Q: The target is a SpoIIAA-like protein from Cytophagales: MKKEFKRPNGKEIYVTITFEKANDLVYVDWNGFLTVDQVKAGSEELLKIIKEVKCNKVLVDNRKVSGPWQAANEWYQTDWNPRAAKEGLSDMAVIMSDNIFTQLSLQGFTKATKGAYTVAIFNSEPDARKWLKEQVAVAK

The starting binder is an antibody Fv, numbered sequentially along each chain: VH: QVQLQQSGAELVKPGASVKLSCKASGYDIEDLNIQWVKQRPGQGLEWIGEIIPGLRYTNYNQKFKGKATLTVDTSSSTAYMQLSSLTSEDSAVYYCANRDDFITYWGQGTTLTVSS VL: DVVMTQTPLSLPVSLGDQASISCRSSQSLVHGDGINYLHWYLQKPGQSPKLLIYKASNRASGVPDRFSGSGSGTDFTLKISRVEAEDLGVYFCSQLFQLPITFGGGTKLEIK

Here is the predicted structure of the unmutated complex.
């Protein structure tokens, strides 16, 4: 399953979400400058897919992200993270961007996510995927 | 306010390695984004790389990959930069600094002299 | 890499003169939020750099109002309305728009 979500202009994709059944993970590919509203909307679609496919592992690709989104971190902490953990999300790997604004946003995100599910940050996709494969699901 | 206290001047021989330290106070080092910058005499500033302890993440300027290694010891609130295979081109003042979306605070600098 | 070019390299002045320093970037530093991620630092003799102006035009805490920054996109200017002895040193512009962080070559403000 692969879903693409477009900016208001109807042409540019800001996030692609793919369930990799063979790898038992949901891959999230964010693109470009992201507004807080786009981060929230894309995260809601991610949560729908997690619930539908019942997957506990997410791989987030930030390599193509260029904008600051740390204003969403309070919403993640108080709203999205508790709901995602309840739906069974246990492990998230993030492939880091060279973009300074994404690094700052992720610093706040990791802090906001403590106690909800495990987040780990990587310089490379192979390392991120290896880490996710090694994680053991917590029984509910 | 964050304060960054760097280790003292170093005089080393070519081919050696050196480890420079940067001790943070006033803030939890886990909340910092530590930058390292090189300044040779009569030359500008060069960004070496960064360490983000809260993310367990390092990033290097391509020019310094293999030359510099950044680490942190959170229990002592100290960031480190190791420079390997030293040459005279490594003689410089090295700064650690903290940043948000701009560099907010700089350490006092450590002078490294590589002399045969 | 974003290349930062400062002019002049040396700026001799008399105390009380106006000073103007130019910084040009090889690409636009304006983000989608309309903010310019161009910053100015002053390094006084024997000291580390200190923040002077952030985001093109905002004075850092404690910086006198004789310092002003302007410009947008690729062209930026730092002005000192009346130079004082404590203003002498090397001025650097820097971009934190994308990594690697890059700096201008510096402008030495010195007495004629």
């Amino acid at each position: 399953m692969k879903k693409e979500f477009k900016r208001p202009n109807g042409k540019e994709i800001y996030v692609t979400i793919t369930f990799e059944k063979a790898n038992d993970l949901v891959y999230v590919d964010w693109n470009g400058f992201l507004t807080v509203d786009q981060v929230k909307a894309g995260s809601e679609e991610l949560l729908k897919i997690i619930k539908e496919v019942k997957c506990n592992k997410v791989l987030v690709d930030n390599r193509k992200v260029s904008g600051p989104w740390q204003a969403a971190n309070e919403w993640y902490q108080t709203d999205w993270n508790p709901r995602a953990a309840k739906e069974g999300l246990s492990d998230m790997a993030v492939i880091m961007s060279d973009n300074i604004f994404t690094q700052l946003s992720l610093q706040g995100f990791t802090k906001a996510t403590k106690g909800a599910y495990t987040v780990a940050i990587f310089n490379s996709e192979p390392d991120a995927r290896k880490w996710l494969k090694e994680q053991v699901a917590v029984a509910k | 306010q964050v304060q960054l206290q760097q280790s003292g001047a170093e005089l080393v021989k070519p081919g050696a390695s050196v480890k420079l330290s940067c001790k943070a106070s006033g803030y939890d080092i886990e909340d910092l984004n530590i930058q390292w910058v090189k300044q040779r005499p009569g030359q500008g500033l060069e960004w070496i790389g960064e360490i983000i302890p809260g993310l367990r993440y390092t990033n290097y300027n391509q020019k310094f990959k293999g030359k510099a290694t950044l680490t942190v010891d959170t229990s002592s609130s100290t960031a480190y930069m190791q420079l390997s295979s030293l040459t005279s081109e490594d003689s410089a003042v090295y700064y650690c600094a903290n940043r948000d979306d701009f560099i907010t605070y700089w350490g006092q600098g450590t002078t490294l002299t590589v002399s045969s | 890499d974003v290349v930062m070019t400062q002019t002049p390299l040396s700026l001799p002045v008399s105390l009380g003169d106006q000073a103007s320093i130019s910084c040009r970037s090889s690409q636009s530093l304006v983000h989608g939020d309309g903010i310019n991620y161009l910053h100015w630092y002053l390094q006084k003799p024997g000291q580390s750099p200190k923040l002077l102006i952030y985001k093109a035009s905002n004075r850092a805490s404690g910086v006198p109002d004789r310092f002003s920054g302007s410009g947008s996109g690729t062209d930026f200017t730092l002005k000192i309305s009346r130079v004082e002895a404590e203003d002498l040193g090397v001025y650097f512009c820097s971009q934190l728009f994308q990594l690697p962080i890059t700096f201008g070559g510096g402008t030495k403000l010195e007495i004629k």

How does it sit on the target?

A: All structures and binding outcomes here are computer predictions, not measurements. The Fv centres on the target helix running from Ile100 to Lys111. Heavy Glu50 and Arg99 hydrogen-bond to target Gln103, heavy Asp31 forms a salt bridge with target Lys111, and heavy Leu55 lies between the helix and target Ile121. Light His31 and Tyr37 meet target Phe101.

Q: What happens in the first round, with heavy G54R and light H31D?

A: Heavy Gly54 grazes target Thr110, while light His31 rests against target Phe33, Gly67 and Phe101 and hydrogen-bonds to the Ser66 backbone. The pair is predicted to impair binding and is dropped. No reliable pose emerges. A carboxylate beside two aromatic rings may be costly, but either change could be responsible.

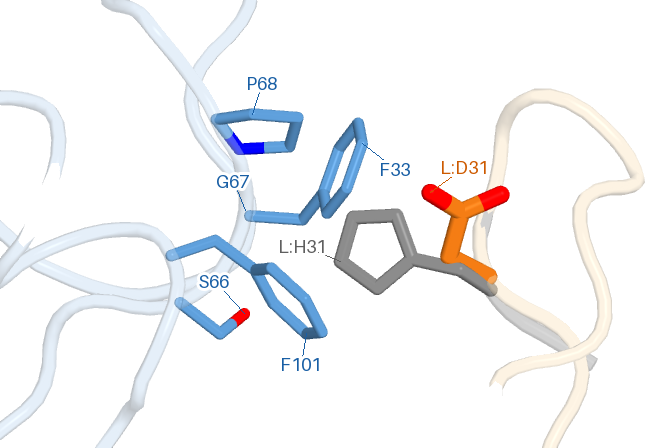
Light H31D near target Phe33, Ser66 and Phe101, with the old side chain gray, the new one orange and target residues blue. The close-ups each come from a single predicted structure, whose polar contacts are dashed; the text follows the consensus of the predictions, so the two can differ.

Q: What about light H31L alone?

A: This replaces the same histidine, with its ring contacts and bond to target Ser66. Computed binding goes up, making this the current lead. Leu31 touches target Phe33 and Phe101 without that bond, suggesting that nonpolar contact matters more here.

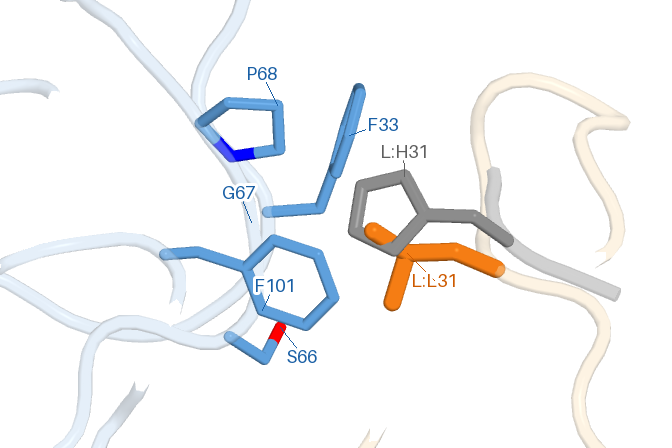
Light H31L beside target Phe33, Ser66 and Phe101.

Q: And heavy G54Q?

A: Gly54 has only its faint contact with target Thr110. Predicted affinity is lower, so the current lead stands. Gln54 reaches target Gln107 and Lys111, but heavy Glu50 and Ile52 lose their hold on target Gln103, and heavy Leu55 leaves target Met96. In this setting, the losses may outweigh the gain.

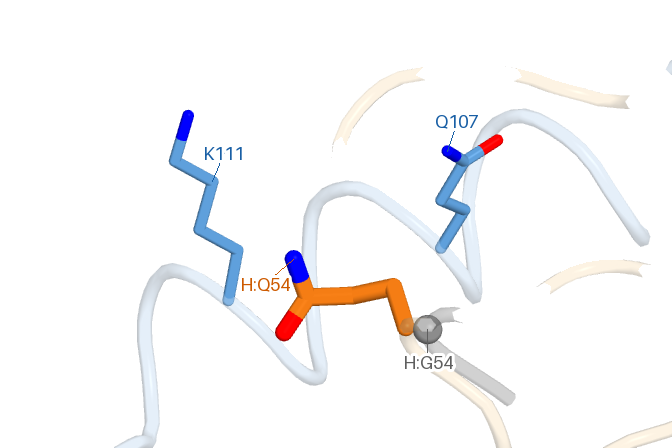
Heavy G54Q with target Gln107 and Lys111.

Q: How do heavy I52D and N59L fare together?

A: Ile52 lies against target Gln103 and Gln107, and Asn59 brushes target Asp98 and Gln103. The pair is predicted to be very harmful and is discarded. There is no dependable structure to inspect. Burying a charge against the helix is a plausible cause, though the changes are not separated.

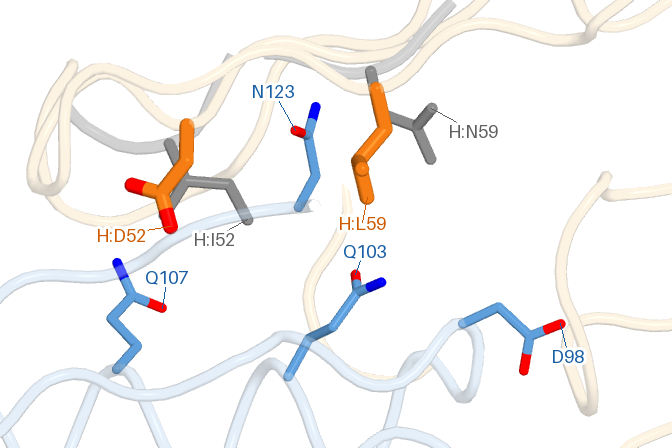
Heavy I52D and N59L among target Asp98, Gln103, Gln107 and Asn123.

Q: What does light L31F do?

A: Leu31 contacts target Phe33 and Phe101. Computed binding goes down, and leucine stays. Phe31 touches both rings plus target Ser66 and Gly67, so the contacts do not explain the drop.

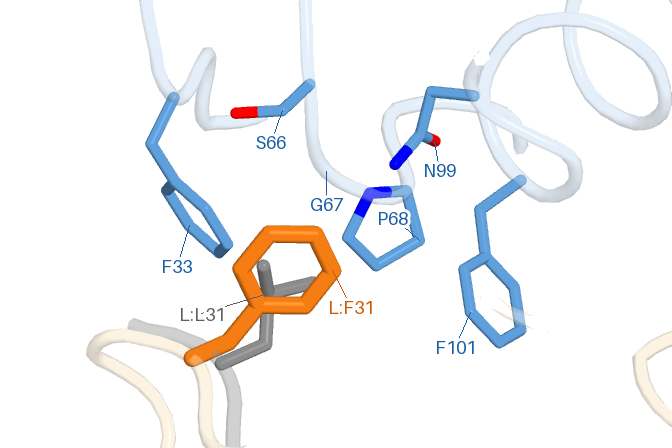
Light L31F near target Phe33, Ser66, Gly67 and Phe101.

Q: What about heavy E50D with N59R?

A: Glu50 hydrogen-bonds to target Gln103, while Asn59 skims that residue and Asp98. These changes are predicted to impair binding and are not kept. Arg59 bonds to target Gln103, but Asp50 makes no lasting contact, and heavy Arg99 also loses its bond to Gln103. The new partner probably cannot replace the original polar network.

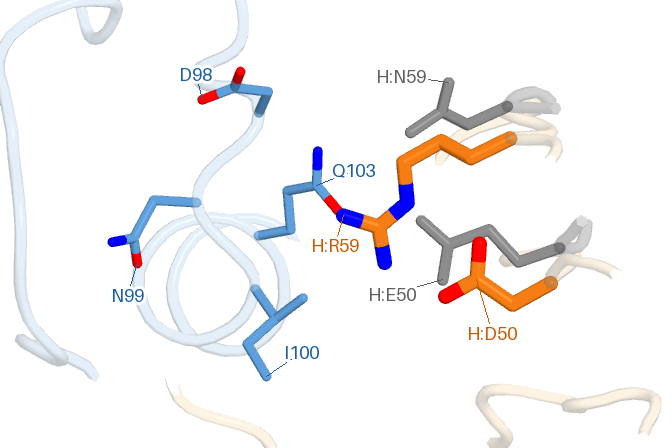
Heavy E50D and N59R around target Asp98, Ile100 and Gln103.

Q: And heavy G54Q combined with heavy F102L?

A: Gly54 just reaches target Thr110, and heavy Phe102 has no persistent contact with the target. The combination is predicted to improve binding and becomes the current lead. Gln54 now hydrogen-bonds to target Thr110 and to the side chain and backbone of Gln107, and leans on Lys111. Heavy Asn33 gains a bond to target Gln107, the heavy Thr58 backbone gains one to target Asn123, and heavy Tyr57 meets target Ile121, while heavy Ile52 and Leu55 shed some packing.

Since G54Q alone is predicted to be harmful, Leu102 may help indirectly by altering how the loops settle, although it too stays off the target. Its effect alone is unknown.

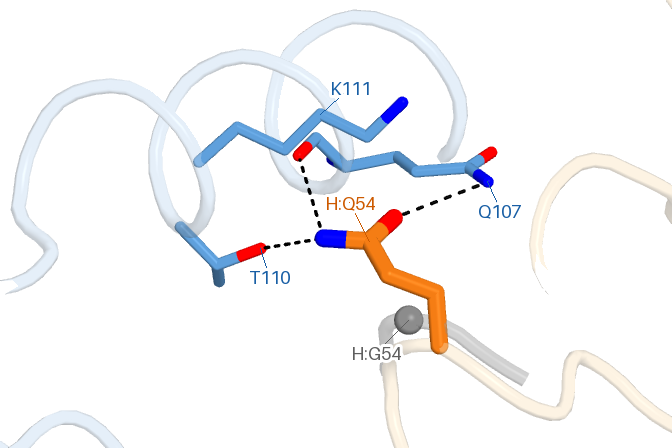
Heavy G54Q beside target Gln107, Thr110 and Lys111.

Q: What comes of heavy I52F with light G32Y?

A: Heavy Ile52 now only grazes target Gln103 and Gln107, as light Gly32 does target Phe33. Predicted affinity is about the same, so neither is adopted. Phe52 settles against target Gln107 and Tyr32 against target Phe33, but the added contact brings no evident benefit.

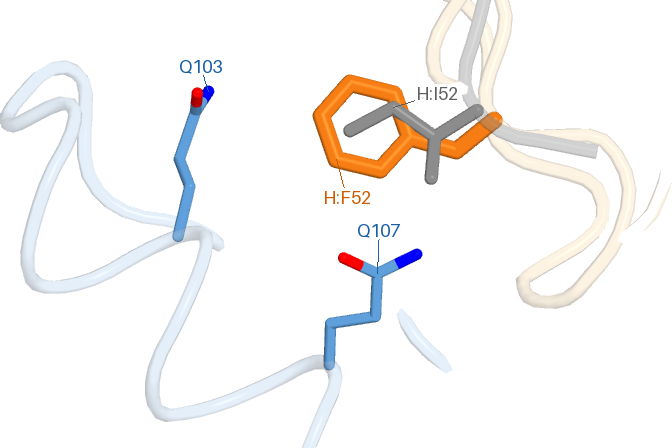
Heavy I52F with target Gln103 and Gln107.

Q: And heavy I52L by itself?

A: Ile52 again starts at the fringe of target Gln103 and Gln107. The change is predicted to be harmless, with no gain to displace the current lead. Leu52 only brushes Gln103, as might be expected for a similar side chain in a loose spot.

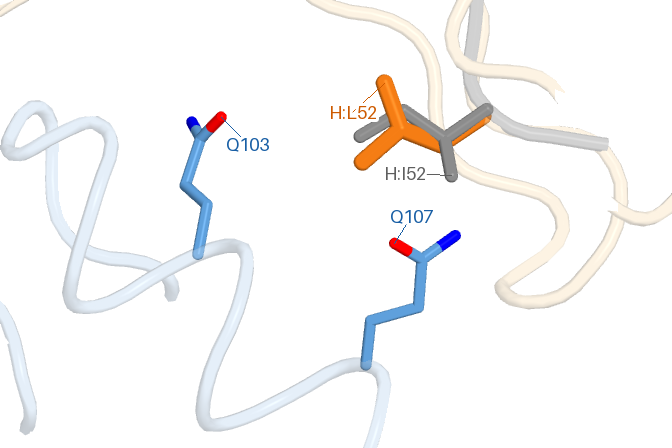
Heavy I52L near target Gln103 and Gln107.

Q: How about heavy T58M and light G32S?

A: Heavy Thr58 bonds to target Asn123 through its backbone, and light Gly32 skims target Phe33. Computed binding is essentially unchanged, and the current lead stays. Met58 and Ser32 keep those same contacts, the former presumably because a backbone bond asks little of the side chain.

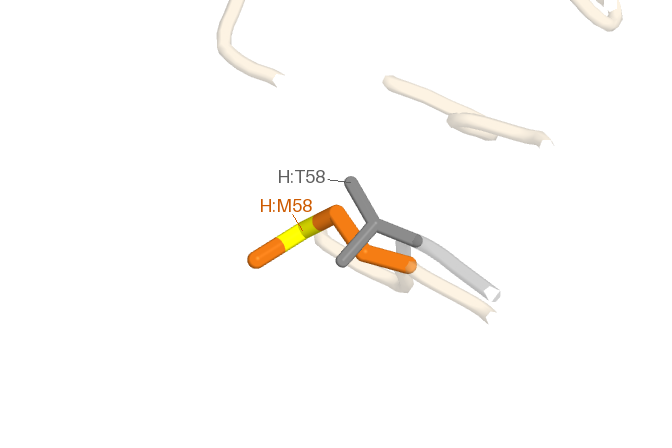
Heavy T58M, with no target residue close enough to draw.

Q: What if heavy I52L and light L31F come together?

A: Heavy Ile52 sits loosely by target Gln103 and Gln107, and light Leu31 now rests only on target Phe101. Predicted affinity is higher, and both changes enter the current lead. Leu52 still hardly meets Gln103, while Phe31 lies against target Phe33. Nearby, light Phe97 gains contact with target Ser66 and Asn99, and light Gln98 with Asn99.

I52L alone is neutral in the predictions, which points to Phe31, perhaps through better seating of the neighbouring light-chain loop. Given its earlier setback, its value seems to depend on the accompanying heavy-chain changes.

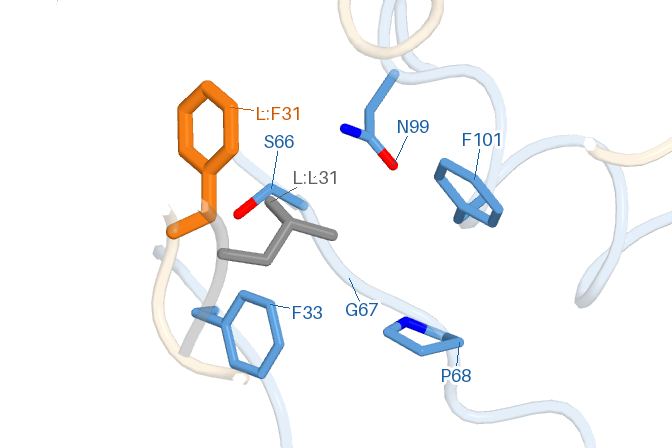
Light L31F among target Phe33, Ser66, Asn99 and Phe101.

Q: What does heavy L55T do?

A: Leu55 nestles against target Gln107, Thr110 and Ile121. Computed binding goes down sharply, so leucine is retained. No trustworthy pose is available, but the shorter, more polar threonine probably fills this partly nonpolar site poorly.

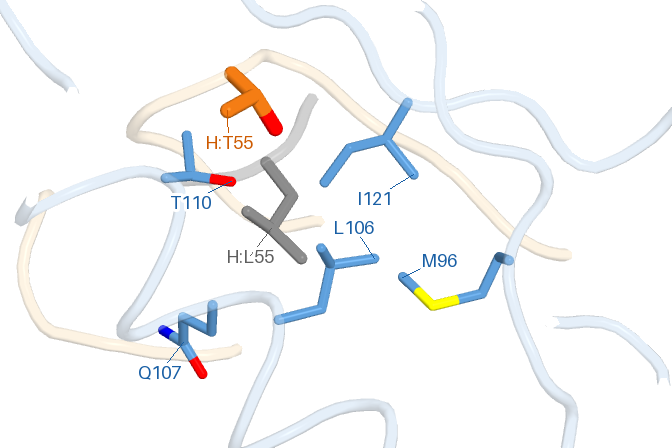
Heavy L55T near target Gln107, Thr110 and Ile121.

Q: And heavy L55Y?

A: The same leucine, on target Gln107, Thr110 and Ile121, is replaced. This is predicted to impair binding greatly and is set aside. Tyr55 keeps those neighbours, but heavy Gln54 loses its bonds to target Thr110 and the Gln107 backbone. The larger ring may push Gln54 away, so both rounds suggest a site suited to leucine's size and shape.

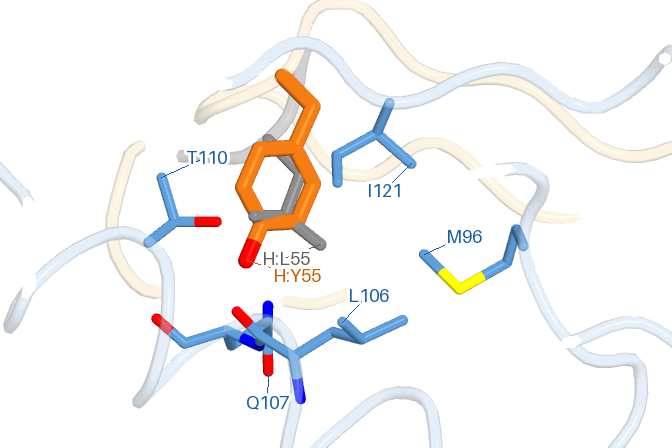
Heavy L55Y beside target Gln107, Thr110 and Ile121.

Q: What about heavy N33D with light F97T?

A: Heavy Asn33 hydrogen-bonds to target Gln107. Light Phe97 touches target Ser66, Asn99 and Phe101, and its backbone bonds to Asn99 and Ile100. The pair is predicted to be harmful and is not carried forward. Asp33 keeps its bond, and Thr97 still holds Ile100 and Phe101 but releases Ser66 and Asn99. Heavy Asp101 also leaves target Phe101, and light Ile101 leaves target Ile100. Losing the ring may loosen this region, though the new charge could contribute.

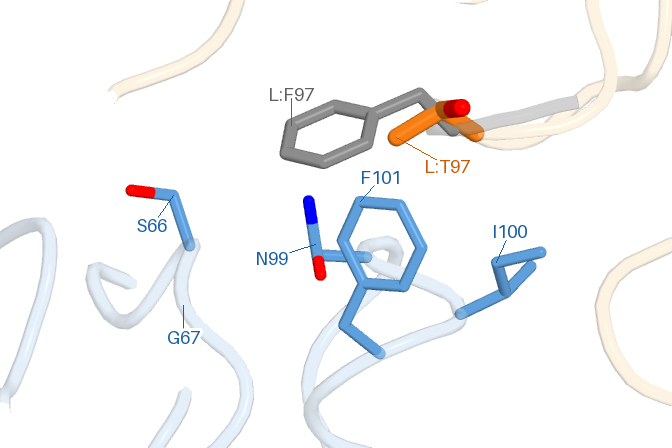
Light F97T with target Ser66, Asn99, Ile100 and Phe101.

Q: How does light F31M fare?

A: Phe31 sits against target Phe33. Predicted affinity is lower, so phenylalanine remains. Met31 spreads over target Phe33, Gly67, Pro68 and Phe101, but light Phe97 loses packing against target Ser66 and Asn99, and light Gln98 against Asn99. How position 31 seats its neighbours may matter more than how much it touches.

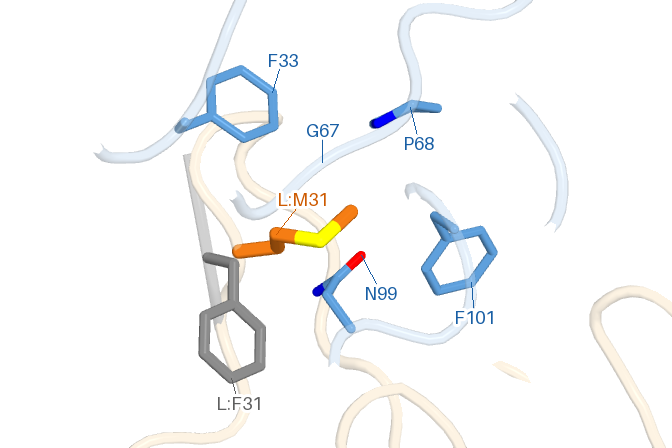
Light F31M near target Phe33, Gly67, Pro68 and Phe101.

Q: Which design comes out best overall?

A: It carries heavy I52L, G54Q and F102L with light H31F. Its predicted binding is far better than the starting design's, and its interface is modelled with confidence.

Its sequence is: VH: QVQLQQSGAELVKPGASVKLSCKASGYDIEDLNIQWVKQRPGQGLEWIGEILPQLRYTNYNQKFKGKATLTVDTSSSTAYMQLSSLTSEDSAVYYCANRDDLITYWGQGTTLTVSS VL: DVVMTQTPLSLPVSLGDQASISCRSSQSLVFGDGINYLHWYLQKPGQSPKLLIYKASNRASGVPDRFSGSGSGTDFTLKISRVEAEDLGVYFCSQLFQLPITFGGGTKLEIK

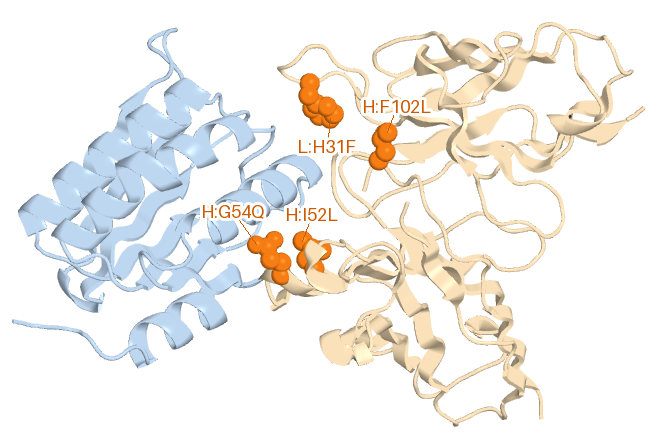
The final complex, with the target pale blue, the binder pale orange and side chains that differ from the start as orange spheres.

Q: What does this target want from a binder?

A: Along the helix, the predictions favor polar partners: heavy Glu50 and Arg99 for target Gln103, heavy Asn33 and Gln54 for target Gln107, and acidic heavy Asp31 for target Lys111. Heavy Gln54 is favored alongside heavy Leu102, and heavy position 55 suits a medium-sized aliphatic side chain against target Ile121.

On the light chain, they favor a nonpolar residue at 31 facing target Phe33, with phenylalanine preferred once the heavy changes are present. Light Tyr37 and Phe97 supply rings for target Phe101, and light Phe97 through Leu99 grip target Asp98 through Ile100 by packing and backbone bonds.

Heavy 58 and light 32 appear tolerant, as does heavy 52 among nonpolar residues. The predictions argue against threonine or tyrosine at heavy 55 and, less certainly because those changes come in pairs, against aspartate at heavy 52 or light 31, shortening heavy Glu50, or removing the light Phe97 ring. They also disfavor gaining contacts at the expense of a neighbour's hold on the target's Gln103 bonds or Asn99 packing.